# Mutational analysis of a minibinder against a Coccomyxa DOT1 domain-containing protein

The target was a DOT1 domain-containing protein from Coccomyxa.

Target sequence: MARTYGEILESSFADVFALCDEDTLFLDVGSGRGLITAASVQQGGCYRAIGIEKYNDKLQESQELLASLPEDVQSKIEFLLGDFNDHDLTAMLQSYACTSLLMFCNNLAFQQGTNMRMSKNFRRAMNALPSVKITVVATTPLEALSDRLTDTISLDMTWAPGHMSQVYTWHGLSDVKAGVAA

Starting binder sequence: MDEEFEKLFRKQRRRARNMGLGISDEELRAIVSTALAETIAASRRDGFTDISFARYFQKAVNRLISAR

This is the structural model for those sequences.
Amino acid sequence: MARTYGEILESSFADVFALCDEDTLFLDVGSGRGLITAASVQQGGCYRAIGIEKYNDKLQESQELLASLPEDVQSKIEFLLGDFNDHDLTAMLQSYACTSLLMFCNNLAFQQGTNMRMSKNFRRAMNALPSVKITVVATTPLEALSDRLTDTISLDMTWAPGHMSQVYTWHGLSDVKAGVAA
Amino acid sequence: MDEEFEKLFRKQRRRARNMGLGISDEELRAIVSTALAETIAASRRDGFTDISFARYFQKAVNRLISAR
């Protein structure tokens, strides 16, 4: 089967990055050539970023991008070869001492079983780490997480402008709101 | 709620430093304060979700930085 993928366009980066705060780990599942992953630190203000990409040629492109960045930006970004579902998300979040996670999942081409395993991994992490704020932006619905669907956002993707994407949340999107209204 | 404003400010300061914008902390605090006031007013009018609030706020900050 031919690889089928696309990527989010730069015109929509700000809409995703609005969801991160100063303590946020950005996790890009299917990071491709790494553009939004790197931008999350450089433009988005995320604390650190990890991109996970299963295709070696795309990973090599992302490593080239990484090498082109200033050292202090570079040190906050990591690209990993492999399948997200081969990682223990709970252990990953604990190893980074993460208090907030923004996950971008461009899962349009993922098989249903992959999406189901991913959804189970998210739920395990949520249950194990009740103090960690988790936000997931998925380009295709994650049906097993429907009880956590908080919003939708329209994102410009290489295959479709304004692609309706889903936002799932755990442990306090209210922390994103400014407290000035007190 | 000074603590919540400082969280918003520190995120924007990190962004500005990483982007090399050369904006002073004083100017950026004013921008964050203005963007927040605009967003609160819009939310009172339109009833934003937490996510819509965050998105509107970030767009306001970006606009105000660009208008410099």

All structures and effects on binding were computed predictions, not measurements.

1. With Lys11→Gln/Ser52→Gln introduced into the starting binder, which served as the template, the target was predicted to find it a looser partner. The mutations removed a positive charge from helix 1 and lengthened a polar side chain in helix 3. Neither template nor mutant could be placed reliably on the target, so no contacts explained the difference.

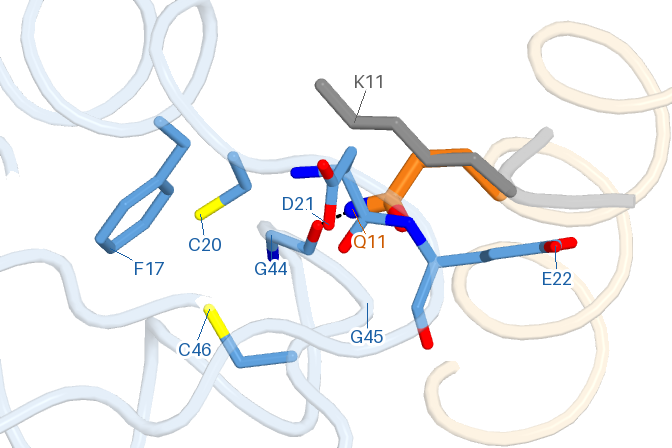
Binder Lys11→Gln with target Phe17, Cys20, Asp21 and Glu22, showing the old side chain in gray, the new one in orange and target residues in blue. Throughout, dashed lines are the polar contacts of just the one model drawn; only those that persist from model to model count as bonds in the text.

2. The Arg10→Thr/Ile51→Leu mutant was predicted to lose affinity for the target. Helix 1 gave up a long basic side chain for a short polar one, while position 51 in helix 3 stayed hydrophobic but changed its branching. The binding mode remained uncertain, and the starting template was kept.

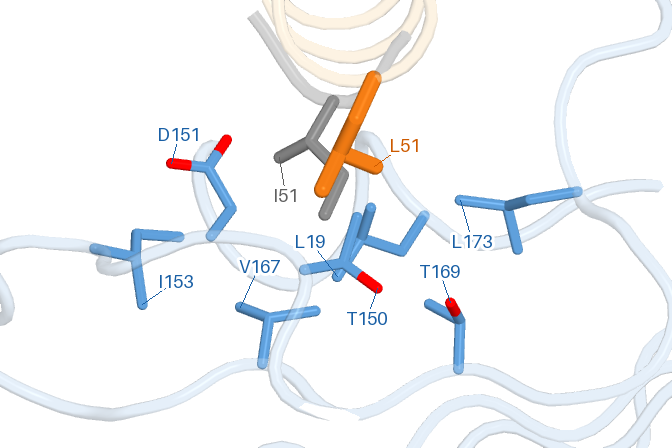
Binder Ile51→Leu with target Leu19, Thr150, Asp151, Ile153 and Val167.

3. The binder was next given Lys7→Glu/Arg15→Asn, and the predicted outcome for binding was a decline. Both mutations made helix 1 less positive, one by reversing a charge and the other by removing one. An electrostatic cause was conceivable, but there was no dependable complex to check it against.

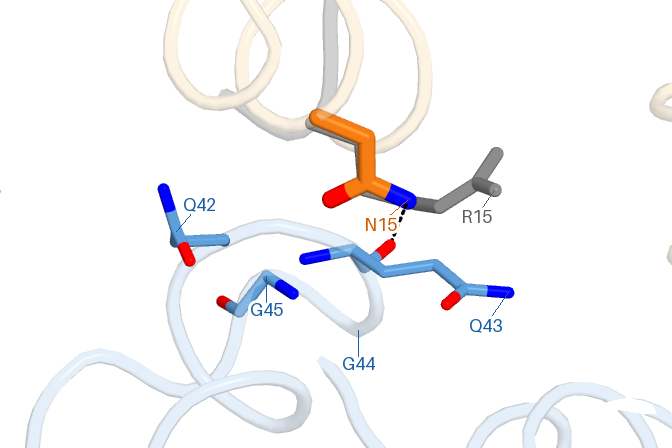
Binder Arg15→Asn with target Gln42, Gln43, Gly44 and Gly45.

4. The Leu36→Phe/Ile51→Met mutant was built from the same template and was modelled as the weaker binder. It placed an aromatic ring in helix 2 and a flexible, unbranched side chain in helix 3. Both sites stayed nonpolar, and no trustworthy contacts accounted for the loss.

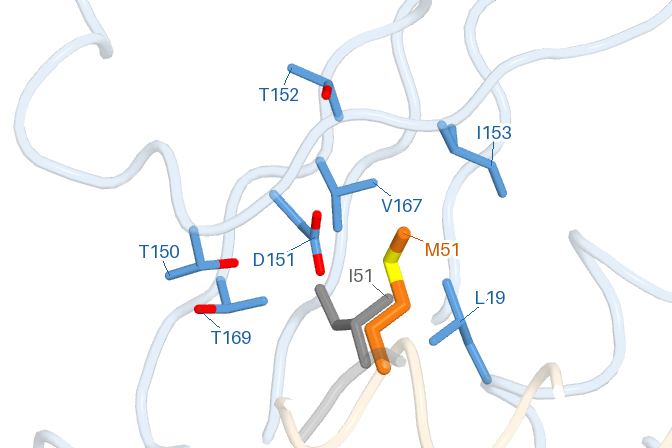
Binder Ile51→Met with target Leu19, Asp151, Ile153 and Val167.

5. With Lys11→Phe/Arg15→Thr, predicted binding went down. Two basic residues about one turn apart on helix 1 became an aromatic and a short polar residue. As in mutants 1 to 3, a decline accompanied a loss of positive charge from this helix, although the binder's position was still unresolved.

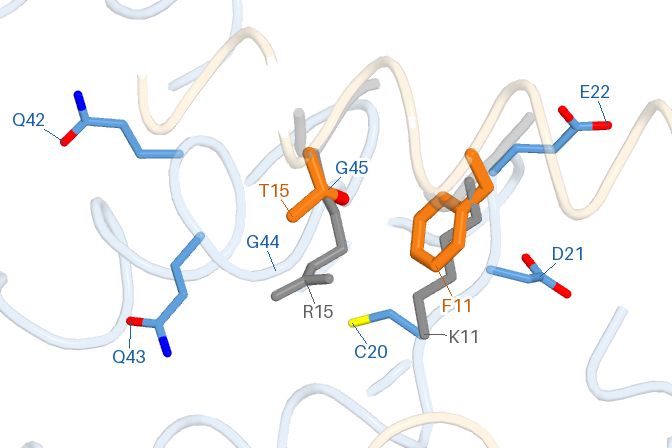
Binder Lys11→Phe/Arg15→Thr with target Cys20, Asp21, Glu22, Gln43 and Gly45.

6. Carrying Lys11→Gln/Ile51→Leu, the binder was expected to be a looser partner for the target. This pair recombined mutations from mutants 1 and 2, again without yielding a credible complex. Either mutation, or both, could have been responsible.

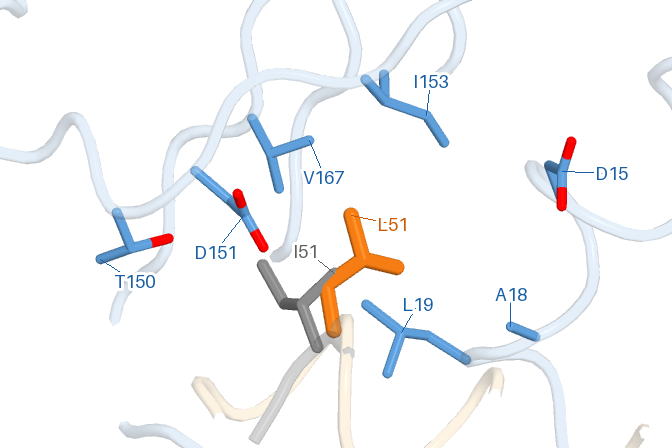
Binder Ile51→Leu with target Ala18, Leu19, Asp151, Ile153 and Val167.

7. The Leu36→Phe/Arg55→Lys mutant lost affinity in the prediction. Alongside the aromatic substitution in helix 2, it kept the charge at position 55 in helix 3 but exchanged a guanidinium group for an amine, which offers fewer hydrogen bonds. No reliable contacts showed whether that mattered.

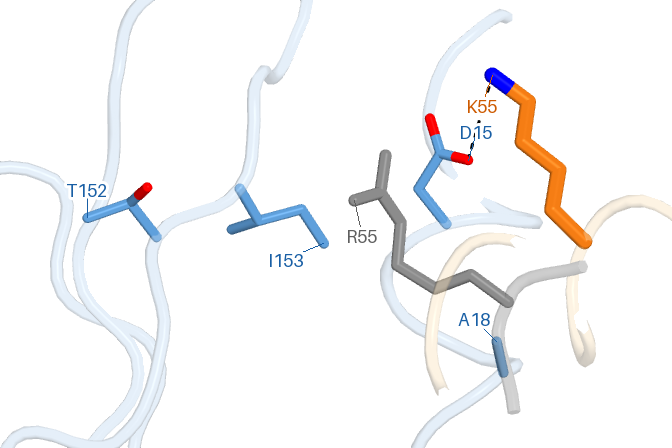
Binder Arg55→Lys with target Asp15, Ala18, Thr152 and Ile153.

8. When Arg10→Lys/Asp50→Asn was introduced, the computed outcome for binding was a decline. Both mutations were conservative, preserving a positive charge in helix 1 and replacing an acid in helix 3 with its amide. The placement on the target was too uncertain to suggest a cause.

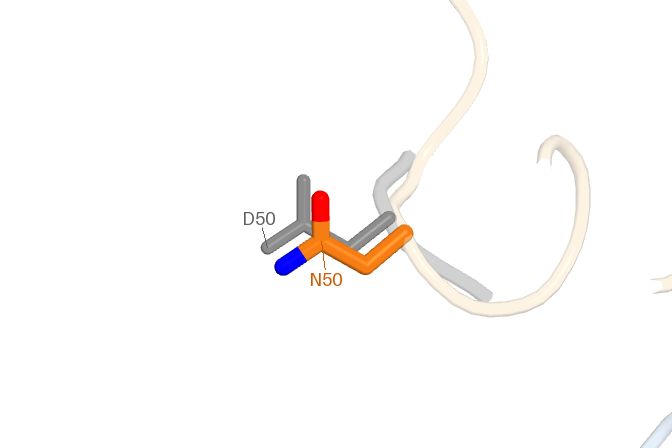
Binder Asp50→Asn, with the old binder laid onto the new pose and no target residue close enough to be drawn.

9. The Ile40→Trp/Ile51→Lys mutant was predicted to bind more weakly than the template. It put a bulky indole into helix 2 and a charge at a hydrophobic position in helix 3. Either might have disturbed the binder's fold or its binding surface, but no well-defined interface emerged to tell these apart.

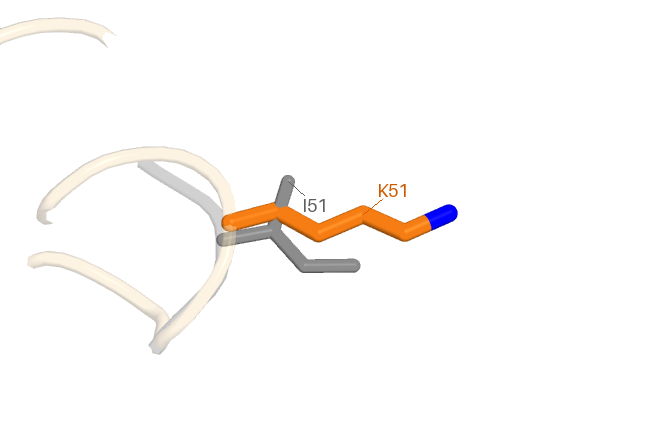
Binder Ile51→Lys, with the old binder laid onto the new pose and no target residue close enough to be drawn.

10. With Leu36→Phe/Ile51→Ala, predicted binding stayed about level, and the template was retained. Contacts could nevertheless be assigned in this mutant: binder Ala51 lay against Asp151 on a target strand, while binder Phe36 had no consistent partner on the target. Mutant 4 differed only in having methionine at position 51, so alanine appeared better tolerated there, perhaps because it needed less room.

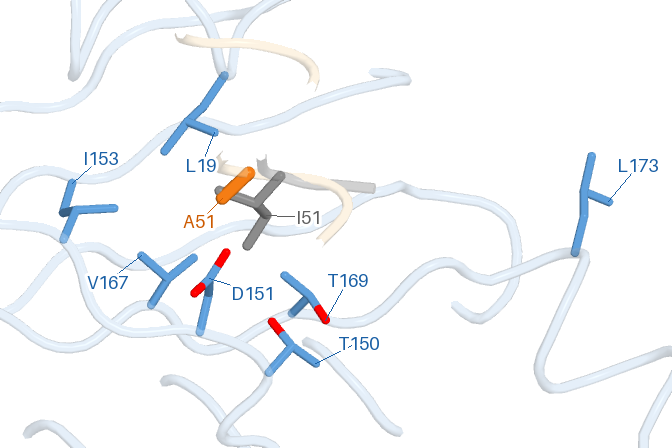
Binder Ile51→Ala with target Leu19, Thr150, Asp151, Ile153 and Val167.

11. With Leu8→Asp/Lys11→Tyr engineered into helix 1, the target was predicted to hold the binder more loosely. A hydrophobic residue became an acid that favors helices poorly, and a basic residue became aromatic. The complex was again ill-defined. Glutamine, phenylalanine and tyrosine at position 11 had now each accompanied a decline, always alongside a second mutation.

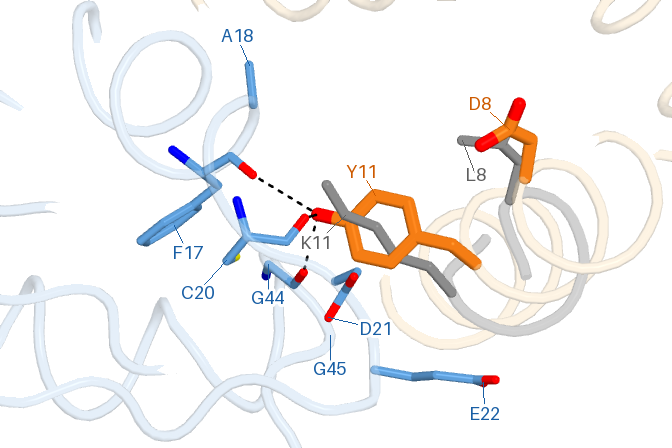
Binder Leu8→Asp/Lys11→Tyr with target Phe17, Ala18, Cys20, Asp21 and Glu22.

12. The Glu4→Arg/Ala54→Lys mutant was predicted to gain greatly in affinity, and it became the template. Where the starting binder had no settled position, this one placed Lys54 of helix 3 against Ala18 on a target helix, with Arg4 of helix 1 just brushing target Gly179. The long lysine side chain could supply nonpolar contact beyond the reach of alanine, and the added positive charge plausibly suited a site containing target Asp15, Asp21 and Glu22. The contributions of the two mutations were not separated.

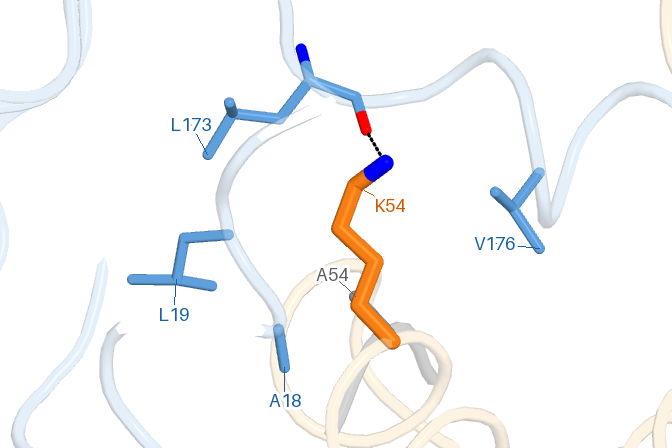
Binder Ala54→Lys with target Ala18, Leu19, Leu173 and Val176.

13. The new template was given Arg14→Ala/Asp50→Met, and the predicted result was a steep decline in binding. Binder Arg14 in helix 1 had hydrogen-bonded to the backbone of target Glu22 and Gly45 and rested against these loop residues and Tyr47, despite the like charge of target Lys76 nearby. Binder Asp50 had only grazed target Leu173, Ser174 and Lys177. The mutant no longer docked reliably. Alanine cannot make those side-chain hydrogen bonds, which made the loss of Arg14 a likely cause, although an effect of Met50 was not excluded.

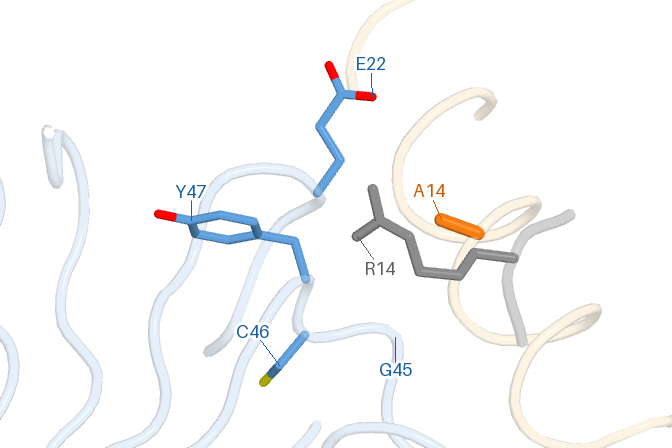
Binder Arg14→Ala with target Glu22, Gly45, Cys46 and Tyr47, with the mutant laid onto the earlier design's pose.

14. The Arg4→Met/Phe48→Leu mutant was modelled as a much weaker binder than the template and had no well-defined binding mode. Binder Arg4 had made only marginal contact with target Gly179, and binder Phe48, in the loop before helix 3, had made no lasting contact. These contacts did not explain so large a loss. An indirect effect on overall charge or binder conformation was possible.

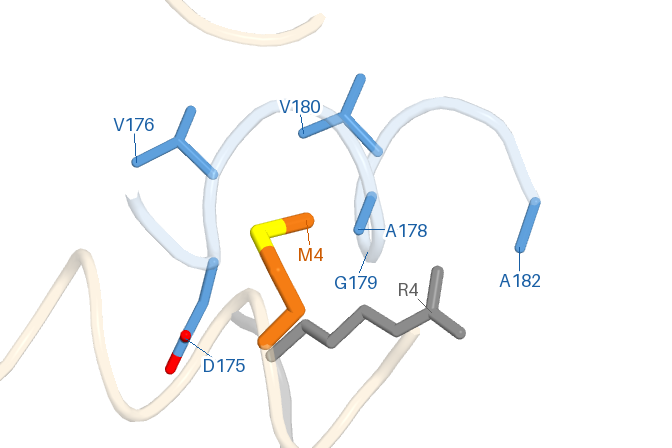
Binder Arg4→Met with target Asp175, Val176, Gly179 and Val180.

15. With Asp50→Ile/Arg55→Lys in helix 3, predicted binding fell sharply and the complex became uncertain. Binder Arg55 had formed a salt bridge with target Asp15 and lain against target Ala18 and Ile153, whereas binder Asp50 had been peripheral. Lysine may have lacked the reach and flat guanidinium group needed to span this site, which would agree with mutant 7. However, position 50 had also lost its acid, as in mutants 8 and 13, so the cause remained ambiguous.

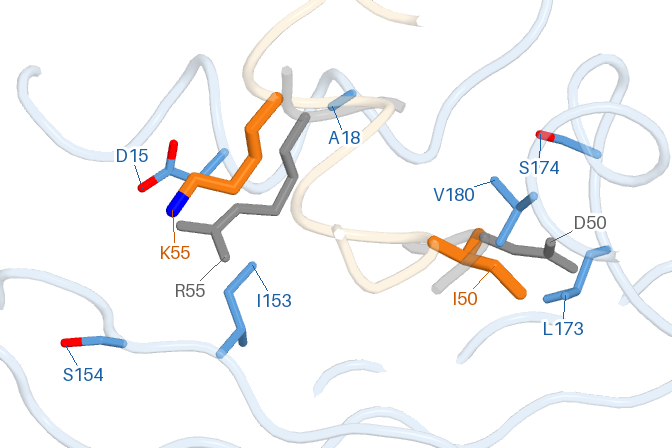
Binder Asp50→Ile/Arg55→Lys with target Asp15, Ala18, Ile153, Leu173 and Ser174.

16. With Phe48→Leu/Ile51→Thr, the binder was predicted to be an essentially unchanged partner for the target, and the template was kept. Neither residue at binder position 48 engaged the target consistently. Binder Ile51 had contacted target Leu19, Asp151, Val167 and Leu173, while the smaller Thr51 kept only Asp151. That hydrophobic contact thus seemed dispensable, in line with the tolerance of alanine in mutant 10. The tolerance of Leu48 here also pointed to Arg4→Met as the likelier cause of the decline in mutant 14.

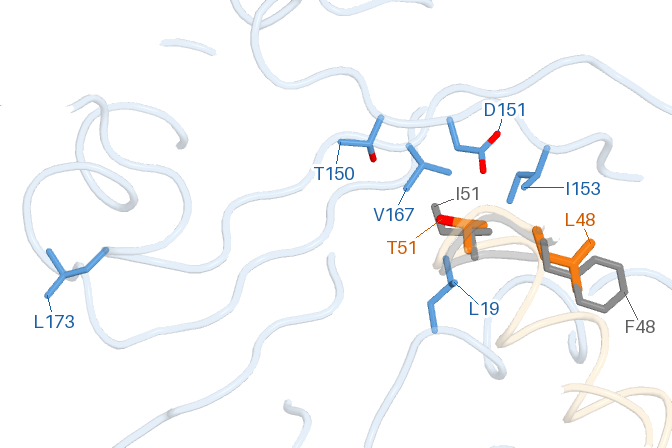
Binder Phe48→Leu/Ile51→Thr with target Leu19, Asp151, Val167 and Leu173.

17. The Asp50→Glu/Gln58→Phe mutant showed a large predicted gain in affinity and replaced the template. Binder Gln58 in helix 3 had touched only target Ala18, whereas Phe58 covered Ala14, Phe17 and Ala18, a nonpolar patch on a target helix well suited to an aromatic ring. Binder Glu50 kept the negative charge and traded the faint contacts of Asp50 for a faint one with target Lys133. The wider hydrophobic contact was the more plausible source of the gain, but neither mutation was tested alone.

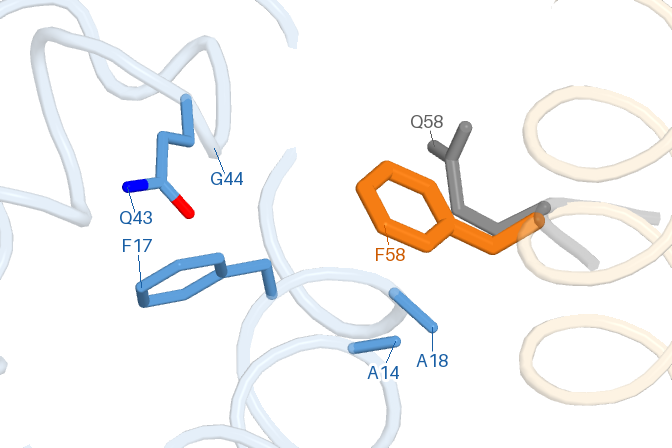
Binder Gln58→Phe with target Ala14, Phe17, Ala18, Gln43 and Gly44.

Mutant 17 was the best design overall, carrying Glu4→Arg/Asp50→Glu/Ala54→Lys/Gln58→Phe. It was predicted to bind far better than the starting binder, through a confidently modelled interface.

Final binder sequence: MDERFEKLFRKQRRRARNMGLGISDEELRAIVSTALAETIAASRRDGFTEISFKRYFFKAVNRLISAR

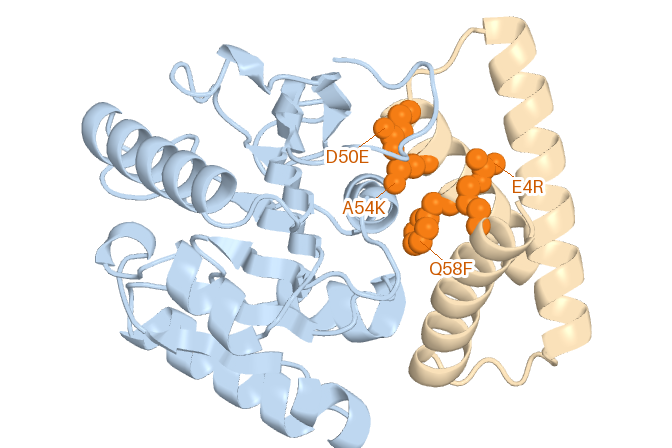
The final complex, with the target in pale blue, the binder in pale orange and the side chains that differ from the start as orange spheres.

The predictions favored a binder that combined long basic side chains with a compact hydrophobic contact. On binder helix 1, Arg10 formed a salt bridge with target Glu22. Binder Lys11 hydrogen-bonded to the backbone of target Phe17 and Cys20, Arg14 to that of target Glu22 and Gly45, and Arg15 to that of target Gln43. This stretch of target therefore appeared to want long, positively charged hydrogen-bond donors. Binder Asn18 added a hydrogen bond to the backbone of target Val41, and binder Met19 rested on target Gln43.

On binder helix 3, the predictions favored an aromatic residue at position 58 over target Ala14, Phe17 and Ala18, flanked by basic residues. In the final model, binder Lys54 lay across target Ala18 and Leu19 and paired with Asp21, despite the nearby positive charge of target Lys133. Binder Arg55 and Lys59 both paired with target Asp15. In the preceding loop, binder Thr49 hydrogen-bonded to target Asp151, and binder Ile51 sat against target Leu19, Thr150, Asp151 and Val167. Alanine and threonine appeared tolerable at position 51, while leucine, methionine and lysine occurred only in mutants predicted to bind more weakly.

The predictions argued against stripping basic residues from helix 1, including the peripheral Arg4, against replacing Arg55 even with lysine, and against losing the acid at position 50. Because every mutant carried two mutations, these preferences for individual positions remained inferences.